# Varying a nanobody against a bacterial PIN domain nuclease

The target was a bacterial PIN domain nuclease, possibly one domain of a larger protein. The site combined a hydrophobic patch on its strands with charged and polar residues on neighbouring helices and loops.

Target sequence: MNYLVDTHYLLWSLFSPENIGDKVKGILTKPQSIKFVSQITFWEISLKYSLGKLELSGITPSQLLLETEKAGYVIQEMHSEDLASFWQLPVMAGHRDPFDRLLIWQCMRHKLTFVSADKRAKDYCQHGLLLAE

Starting nanobody: QVQLQESGGGLVQPGGSLRLSCAASGRTFSIIAMSWFRQAPGKEREFVAVASWSSGRTFYADSVQGRFTVSRDDAKNTVYLQMNSLKPEDTAVYYCAIYARNDDYRHDTYWGQGTQVTVSS

Structure prediction before any mutation:
């Protein structure tokens, strides 16, 4: 089983692992599967960093990419077909973070189990999303 | 479509070495990652090592760090696991897995059938 982490868990795993609950920590530190991070996560981080909305403890997003790979994450590529087909992801009522929704779509297309604290993610399980318990 | 064949398992004494091979064949695919897992009798399958295709980086489970090395031969679509300083607790069936892009730009995981490694005195 292959896991894809959202931005929140990536940053916690690298900078503040004590904040991760035991279930997710078991997935990330003693994996039964491979852990992935999306290319889109780095675009989100770089955008927020440039706008002053995200601090990275004195490193740049480019340096974060290196640290992510050193920590054993595999980078999940985003293809034109992933992007072009995004219109097929059902629209859910309420606030919609485009980064979270794109990660969900990538997970569904590529059979990745999503590791996220996003409360809205479970609404997609009826459409085929696999969530980490 | 993608076929994986592991080889190189066998019986070895503690402190010995083995080199496992995993050859990928079949219709066109683009490898994203190749990995090794193992399953000991009565235990769940556990991660051993992964090699990222794009970065060339490798990552190892703590239990094998410093003793096992993953390498690859891109021309042969083959991944190797060099296992040194083997211990009885390394006894398991070792599985190769690849995560790859298939014909319709979706990703999937393909598993080999496994090769037995037995470390005993």
């Amino acid at each position: 089983m292959n896991y894809l982490v959202d931005t929140h868990y990536l940053l916690w795993s690298l900078f503040s692992p004590e904040n991760i609950g035991d279930k997710v920590k078991g997935i990330l530190t003693k994996p039964q599967s491979i852990k992935f991070v999306s290319q889109i996560t780095f675009w989100e981080i770089s955008l927020k960093y440039s706008l002053g909305k995200l601090e990275l403890s004195g490193i740049t997003p480019s340096q974060l990419l290196l640290e992510t790979e050193k920590a054993g994450y595999v980078i999940q590529e985003m293809h034109s077909e992933d992007l072009a087909s995004f219109w097929q992801l059902p629209v859910m009522a309420g606030h919609r973070d485009p980064f979270d929704r794109l990660l969900i779509w990538q997970c569904m297309r590529h059979k990745l189990t999503f590791v996220s604290a996003d409360k809205r993610a479970k609404d997609y399980c009826q459409h085929g999303l696999l969530l980490a318990e | 479509q993608v076929q994986l064949q592991e080889s190189g398992g066998g019986l070895v004494q503690p402190g010995g070495s083995l080199r496992l091979s995993c050859a990928a064949s079949g219709r066109t695919f683009s490898i994203i990652a190749m990995s090794w897992f193992r399953q000991a009798p009565g235990k769940e399958r556990e991660f051993v090592a992964v090699a990222s295709w794009s970065s060339g980086r490798t990552f190892y489970a703590d239990s094998v760090q410093g003793r096992f090395t993953v390498s690859r031969d891109d021309a042969k679509n083959t991944v190797y696991l060099q296992m040194n300083s083997l211990k009885p607790e390394d006894t398991a069936v070792y599985y190769c897995a690849i995560y790859a892009r298939n014909d319709d730009y979706r990703h999937d995981t393909y598993w080999g059938q496994g090769t037995q490694v037995t470390v005993s005195s």

Numbering is sequential along each chain, not by an antibody scheme. The target's Ile34, Phe36 and Val74 formed the patch, while Glu69 and Glu81 supplied negative charge and Arg109 and Lys111 positive charge.

Each variant was built on, and compared with, the best design so far, called the template. All structures and binding outcomes were computed, and none was measured.

## 1. R57Q, Y105E and D108Y

The model predicted impaired binding for R57Q, Y105E and D108Y. In the template, the binder's Arg57 and Asp108 formed salt bridges with the target's Glu69 and Lys111, and Tyr105 lay against target Glu81. The variant could not be placed reliably, but losing two charge pairs and putting an acid beside Glu81 were plausible costs.

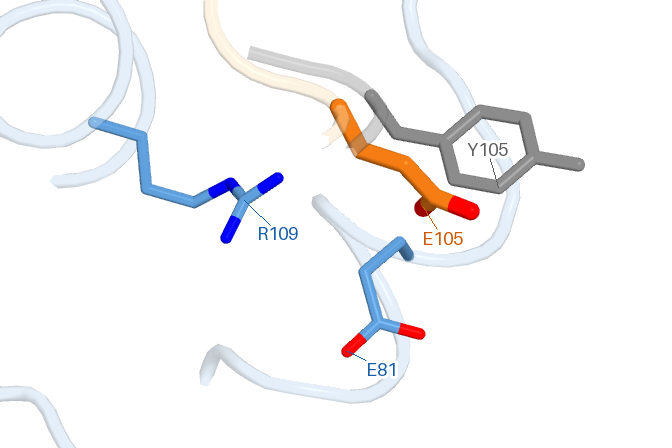
Y105E near target Glu81 and Arg109, with the old side chain gray, the new one orange and target residues blue. Each close-up shows one of several predicted models, with close polar atoms joined by dashes; a bond that most other predictions lack is treated as absent in the text.

## 2. A33L and Y99S

With A33L and Y99S, interaction was expected to be disfavoured. The binder's Ala33, in CDR1, had only grazed target Val74, whereas Tyr99, in CDR3, had rested against target Phe36, Gln76 and Leu112. No dependable structure emerged, though serine probably could not cover the same surface as an aromatic ring.

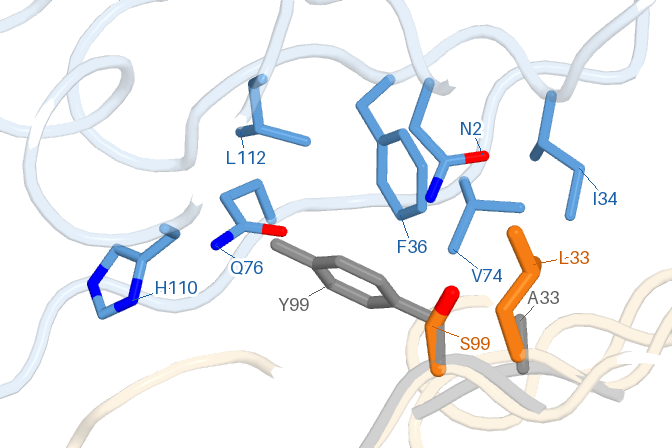
Y99S and A33L laid onto the template's pose, near target Phe36, Val74 and Leu112.

## 3. R101Y, R106N and H107S

Put simply, R101Y, R106N and H107S made the modelled binder stick less tightly. In the template's CDR3, Arg101 touched target His79, Arg106 sat near target Arg109, and His107 hydrogen-bonded to target Gln76, His79 and His110. The new arrangement was too uncertain to explain the loss.

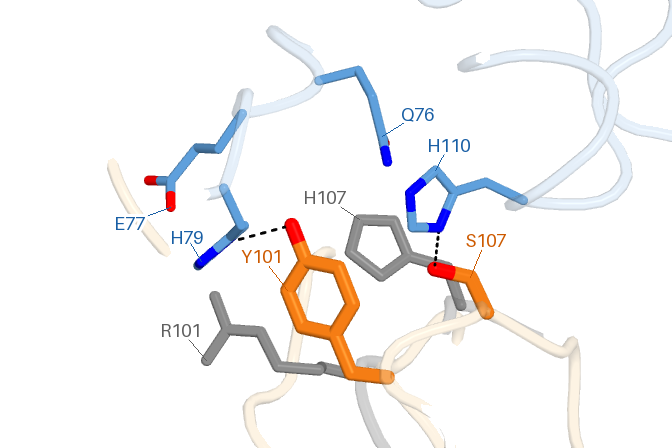
H107S and R101Y beside target Gln76, His79 and His110.

## 4. R106D and H107Q

Against the template, R106D with H107Q lost on predicted affinity. Aspartate might have turned repulsion from target Arg109 into attraction, while glutamine removed a ring that lay against target His79 and His110. Without a trustworthy pose, neither effect could be judged.

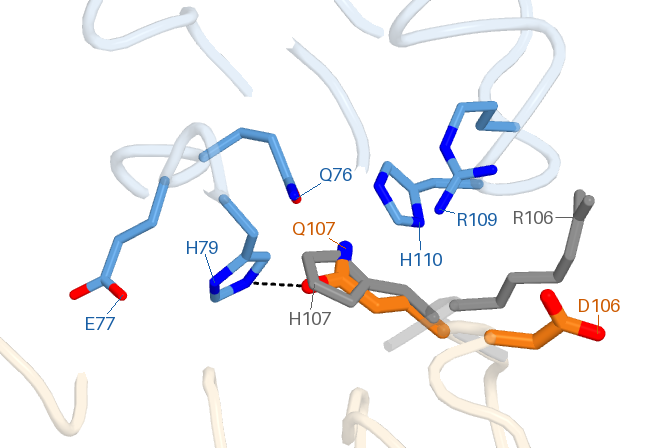
H107Q and R106D beside target His79, Arg109 and His110.

## 5. H107S

The short version for H107S alone: better predicted binding. Serine gave up histidine's contacts with target Gln76 and His79, and the binder's Tyr99 also let go of Gln76. However, Ser107 kept its packing and backbone hydrogen bond with target His110 and added another hydrogen bond there, suggesting that a small hydroxyl side chain fitted better.

H107S joined the template. By inference, the loss in variant 3 involved its other substitutions.

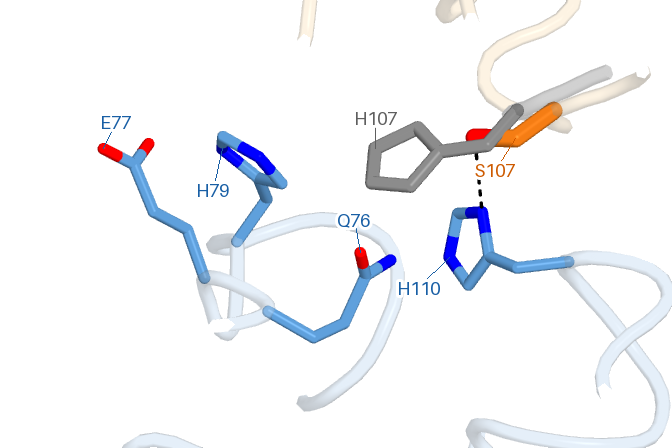
H107S with target Gln76, His79 and His110.

## 6. S55R and Y105G

With S55R and Y105G, much predicted affinity was gained. In CDR2, Ser55 had scarcely reached target Glu69, whereas arginine formed a salt bridge with it and touched target Ile75. In CDR3, Gly105 lost tyrosine's contact with target Glu81 but kept the backbone hydrogen bond to target Arg109. The added charge pair, a more flexible loop, or both could have helped. Both substitutions were carried forward.

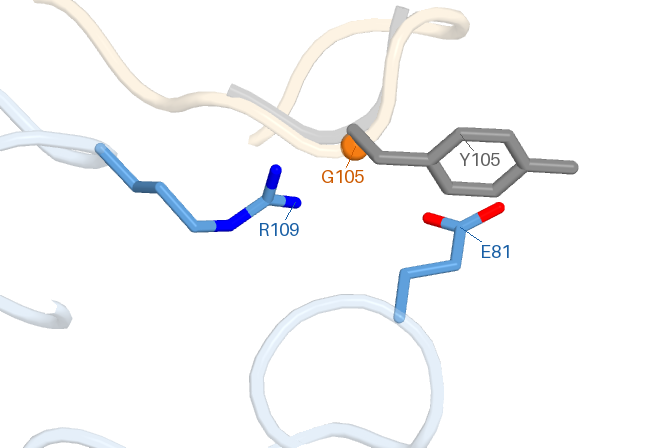
Y105G with target Glu81 and Arg109.

## 7. R55S, Y99R and R106V

The model returned greatly impaired binding for R55S, Y99R and R106V. These removed the new salt bridge to target Glu69, put a charge where tyrosine had met target Phe36 and Leu112, and shortened a side chain resting on target Arg109. Any might have mattered, and no credible complex was available to distinguish them.

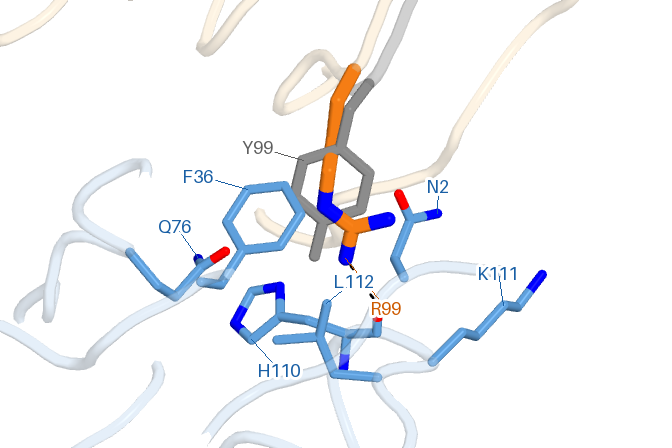
Y99R among target Phe36, His110 and Leu112.

## 8. S54M, R57K and R101S

Under S54M, R57K and R101S, the computed interaction was strongly disfavoured. Met54 made fuller contact with target Glu77 than serine had. Lys57, however, touched target Glu69 without arginine's salt bridge, and Ser101 hardly reached target His79. The two arginines' length and broad charged ends may have been worth more than the added packing.

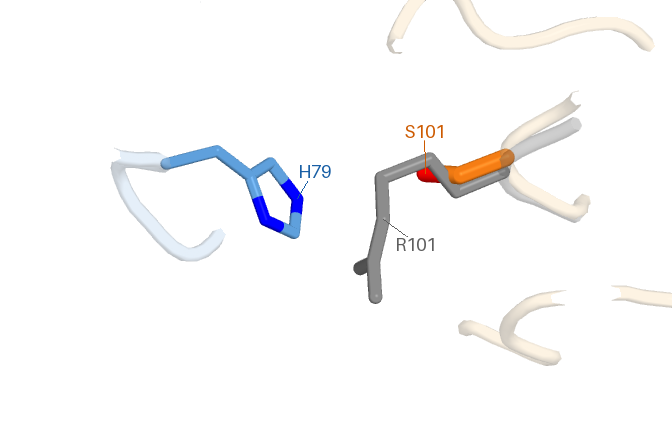
R101S beside target His79.

## 9. S52I

S52I was predicted to leave the binder sticking about as before. Isoleucine, like serine, met target Val74 from CDR2, but the pose shifted. The binder's Ile32 gained contact with target Phe36 and Arg57 bonded to target Glu69's backbone, while framework Phe37 and Glu44 lost contacts around target Gln32. These changes apparently cancelled, and the template kept Ser52.

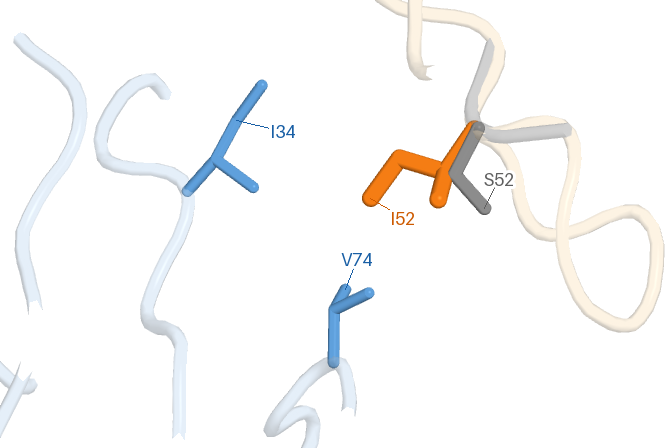
S52I near target Ile34 and Val74, with the old binder laid onto the new pose.

## 10. S52I, R55S and D103R

Against the template, S52I, R55S and D103R won on predicted affinity. The pose shifted with the same exchanges as in variant 9, and Ile52 now touched both Ile34 and Val74 in the target's hydrophobic patch. Ser55 surrendered the salt bridge to target Glu69, which was evidently dispensable here. Binder position 103 made no lasting contact before or after, so contacts only partly explained the gain. All three substitutions entered the template.

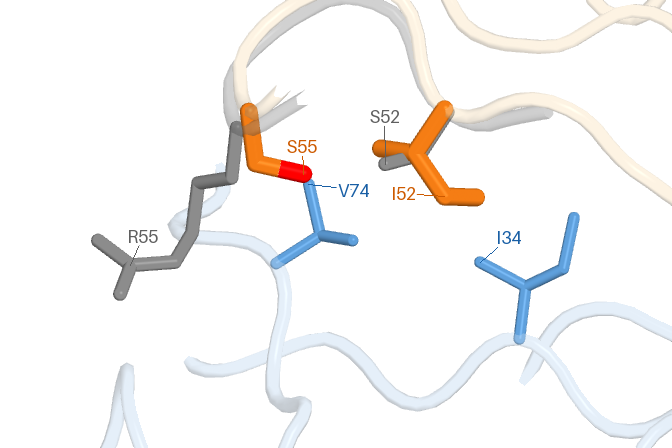
R55S and S52I with target Ile34 and Val74, the old binder laid onto the new pose.

## 11. R101Y and R106N

In brief, R101Y with R106N gave much worse expected binding. The binder's arginines had leaned on target His79 and Arg109, respectively. The variant's placement was unresolved, but any relief of repulsion at Arg109 apparently failed to offset the cost of replacing them.

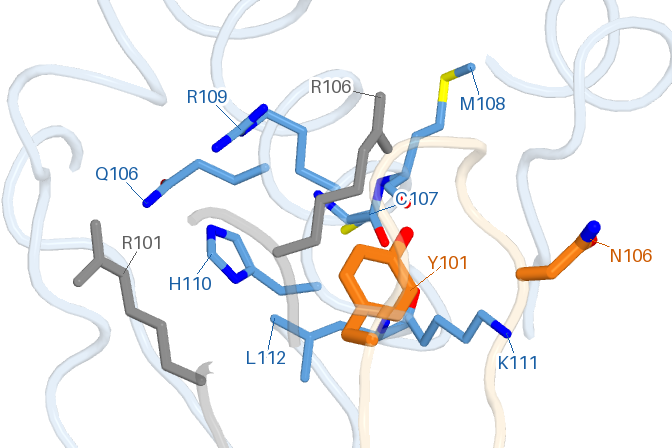
R101Y and R106N laid onto the template's pose, with target Met108, Arg109 and His110.

## 12. Y99R, N102L and R103S

As a result of Y99R, N102L and R103S, much computed affinity was lost. Arg99 retained tyrosine's contacts with target Asn2, Phe36 and His110, but not Leu112. Binder positions 102 and 103 had no stable target partner in either design. Nearby Gly105 and Ser107 lost their backbone hydrogen bonds to target Arg109, suggesting a wider disturbance of CDR3.

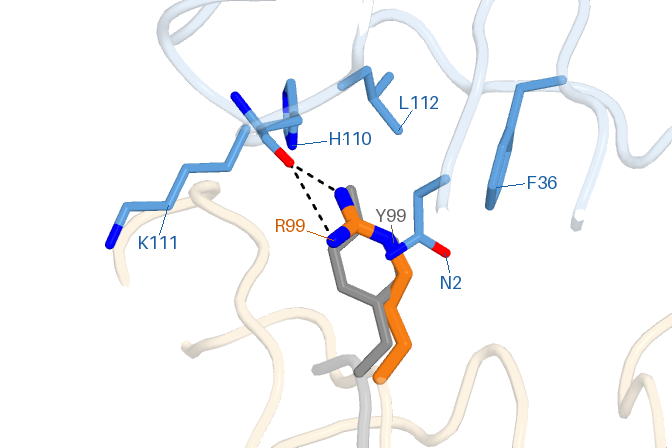
Y99R with target Asn2, Phe36, His110 and Leu112.

## 13. Y99R, R101Y and R106Y

Modelling Y99R, R101Y and R106Y gave severely impaired binding. All three original side chains had touched the target, at residues including Phe36, His79 and Arg109. No convincing pose was found, leaving the cause open, but new aromatic rings elsewhere in CDR3 did not rescue a design lacking Tyr99.

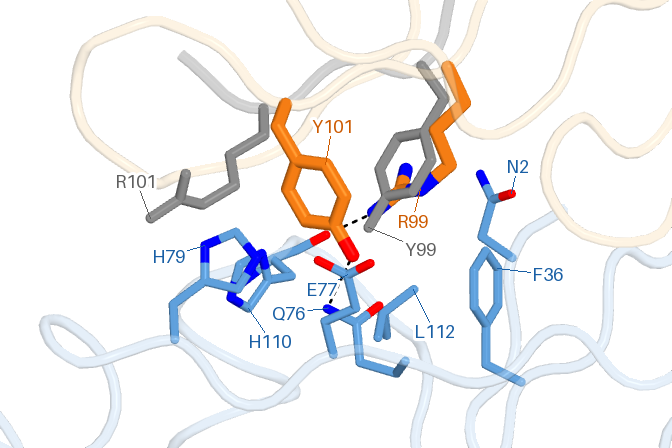
Y99R and R101Y near target Phe36, His79 and Leu112.

## 14. R57Q, Y99L and R106T

With R57Q, Y99L and R106T, interaction was predicted to be heavily disfavoured. Gln57 lost arginine's hydrogen bonds to the target backbone at Glu69 and Lys70. Leu99 still met target Asn2 and Phe36, but missed Leu112 and the hydrogen bond to His110. Thr106 only brushed target Arg109, and CDR3 lost its backbone bonds to that residue, although Gly105 gained one to His110. The shorter side chains seemingly lacked the necessary reach.

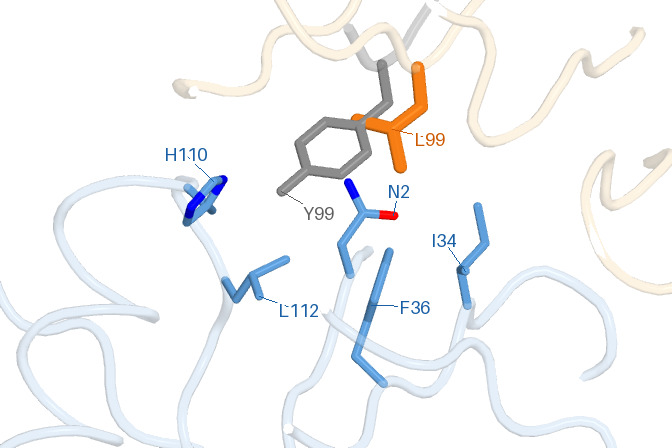
Y99L among target Asn2, Phe36, His110 and Leu112.

## 15. R57L and D108S

The forecast for R57L and D108S: far worse binding. Leucine's side chain could not donate Arg57's hydrogen bonds to the target backbone, and serine lacked Asp108's charge for pairing with target Lys111. This explanation rested on chemistry, since the variant's pose was uncertain.

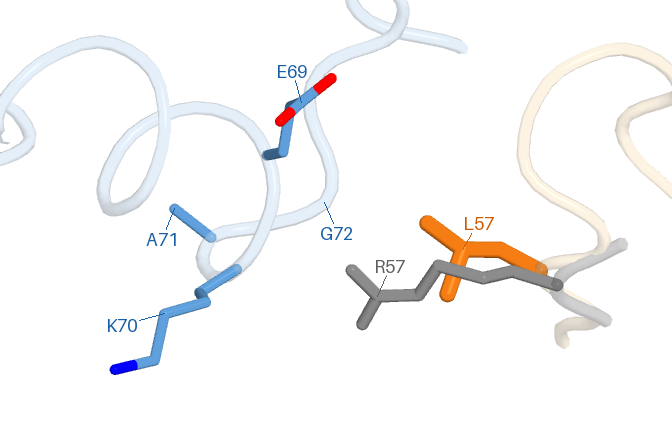
R57L laid onto the template's pose, beside target Glu69 and Lys70.

## What the predictions favour

Variant 10 was the best design, differing from the start by S52I, D103R, Y105G and H107S. Its predicted binding was far better than the starting nanobody's, with moderate confidence in the interface.

Final sequence: QVQLQESGGGLVQPGGSLRLSCAASGRTFSIIAMSWFRQAPGKEREFVAVAIWSSGRTFYADSVQGRFTVSRDDAKNTVYLQMNSLKPEDTAVYYCAIYARNRDGRSDTYWGQGTQVTVSS

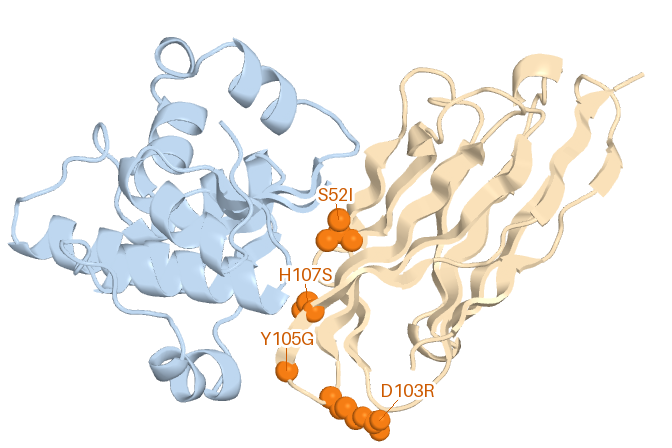
The final complex, with the target pale blue, the binder pale orange and side chains that differ from the start as orange spheres.

The predictions favour hydrophobic cover for the target's Ile34, Phe36 and Val74, supplied by the binder's Ile32, Ile52 and Tyr99, although Ile52 brought no gain alone. Tyrosine appears to suit position 99 because it also reaches target Leu112 and hydrogen-bonds to the His110 backbone.

Around that patch, they favour the binder's Arg57 against the backbone of target Glu69 and Lys70, Arg101 against target His79, and acidic Asp108 opposite target Lys111. Small CDR3 residues fit along target Arg109 and His110: Ser107 helped by itself, while Gly105 was tested only in combination.

They argue against replacing Tyr99, shortening Arg57 or Arg101, neutralising Asp108, or removing Arg106 merely because it sits near a like charge. Each of these cautions comes from variants with several substitutions, so the individual costs remain inferences.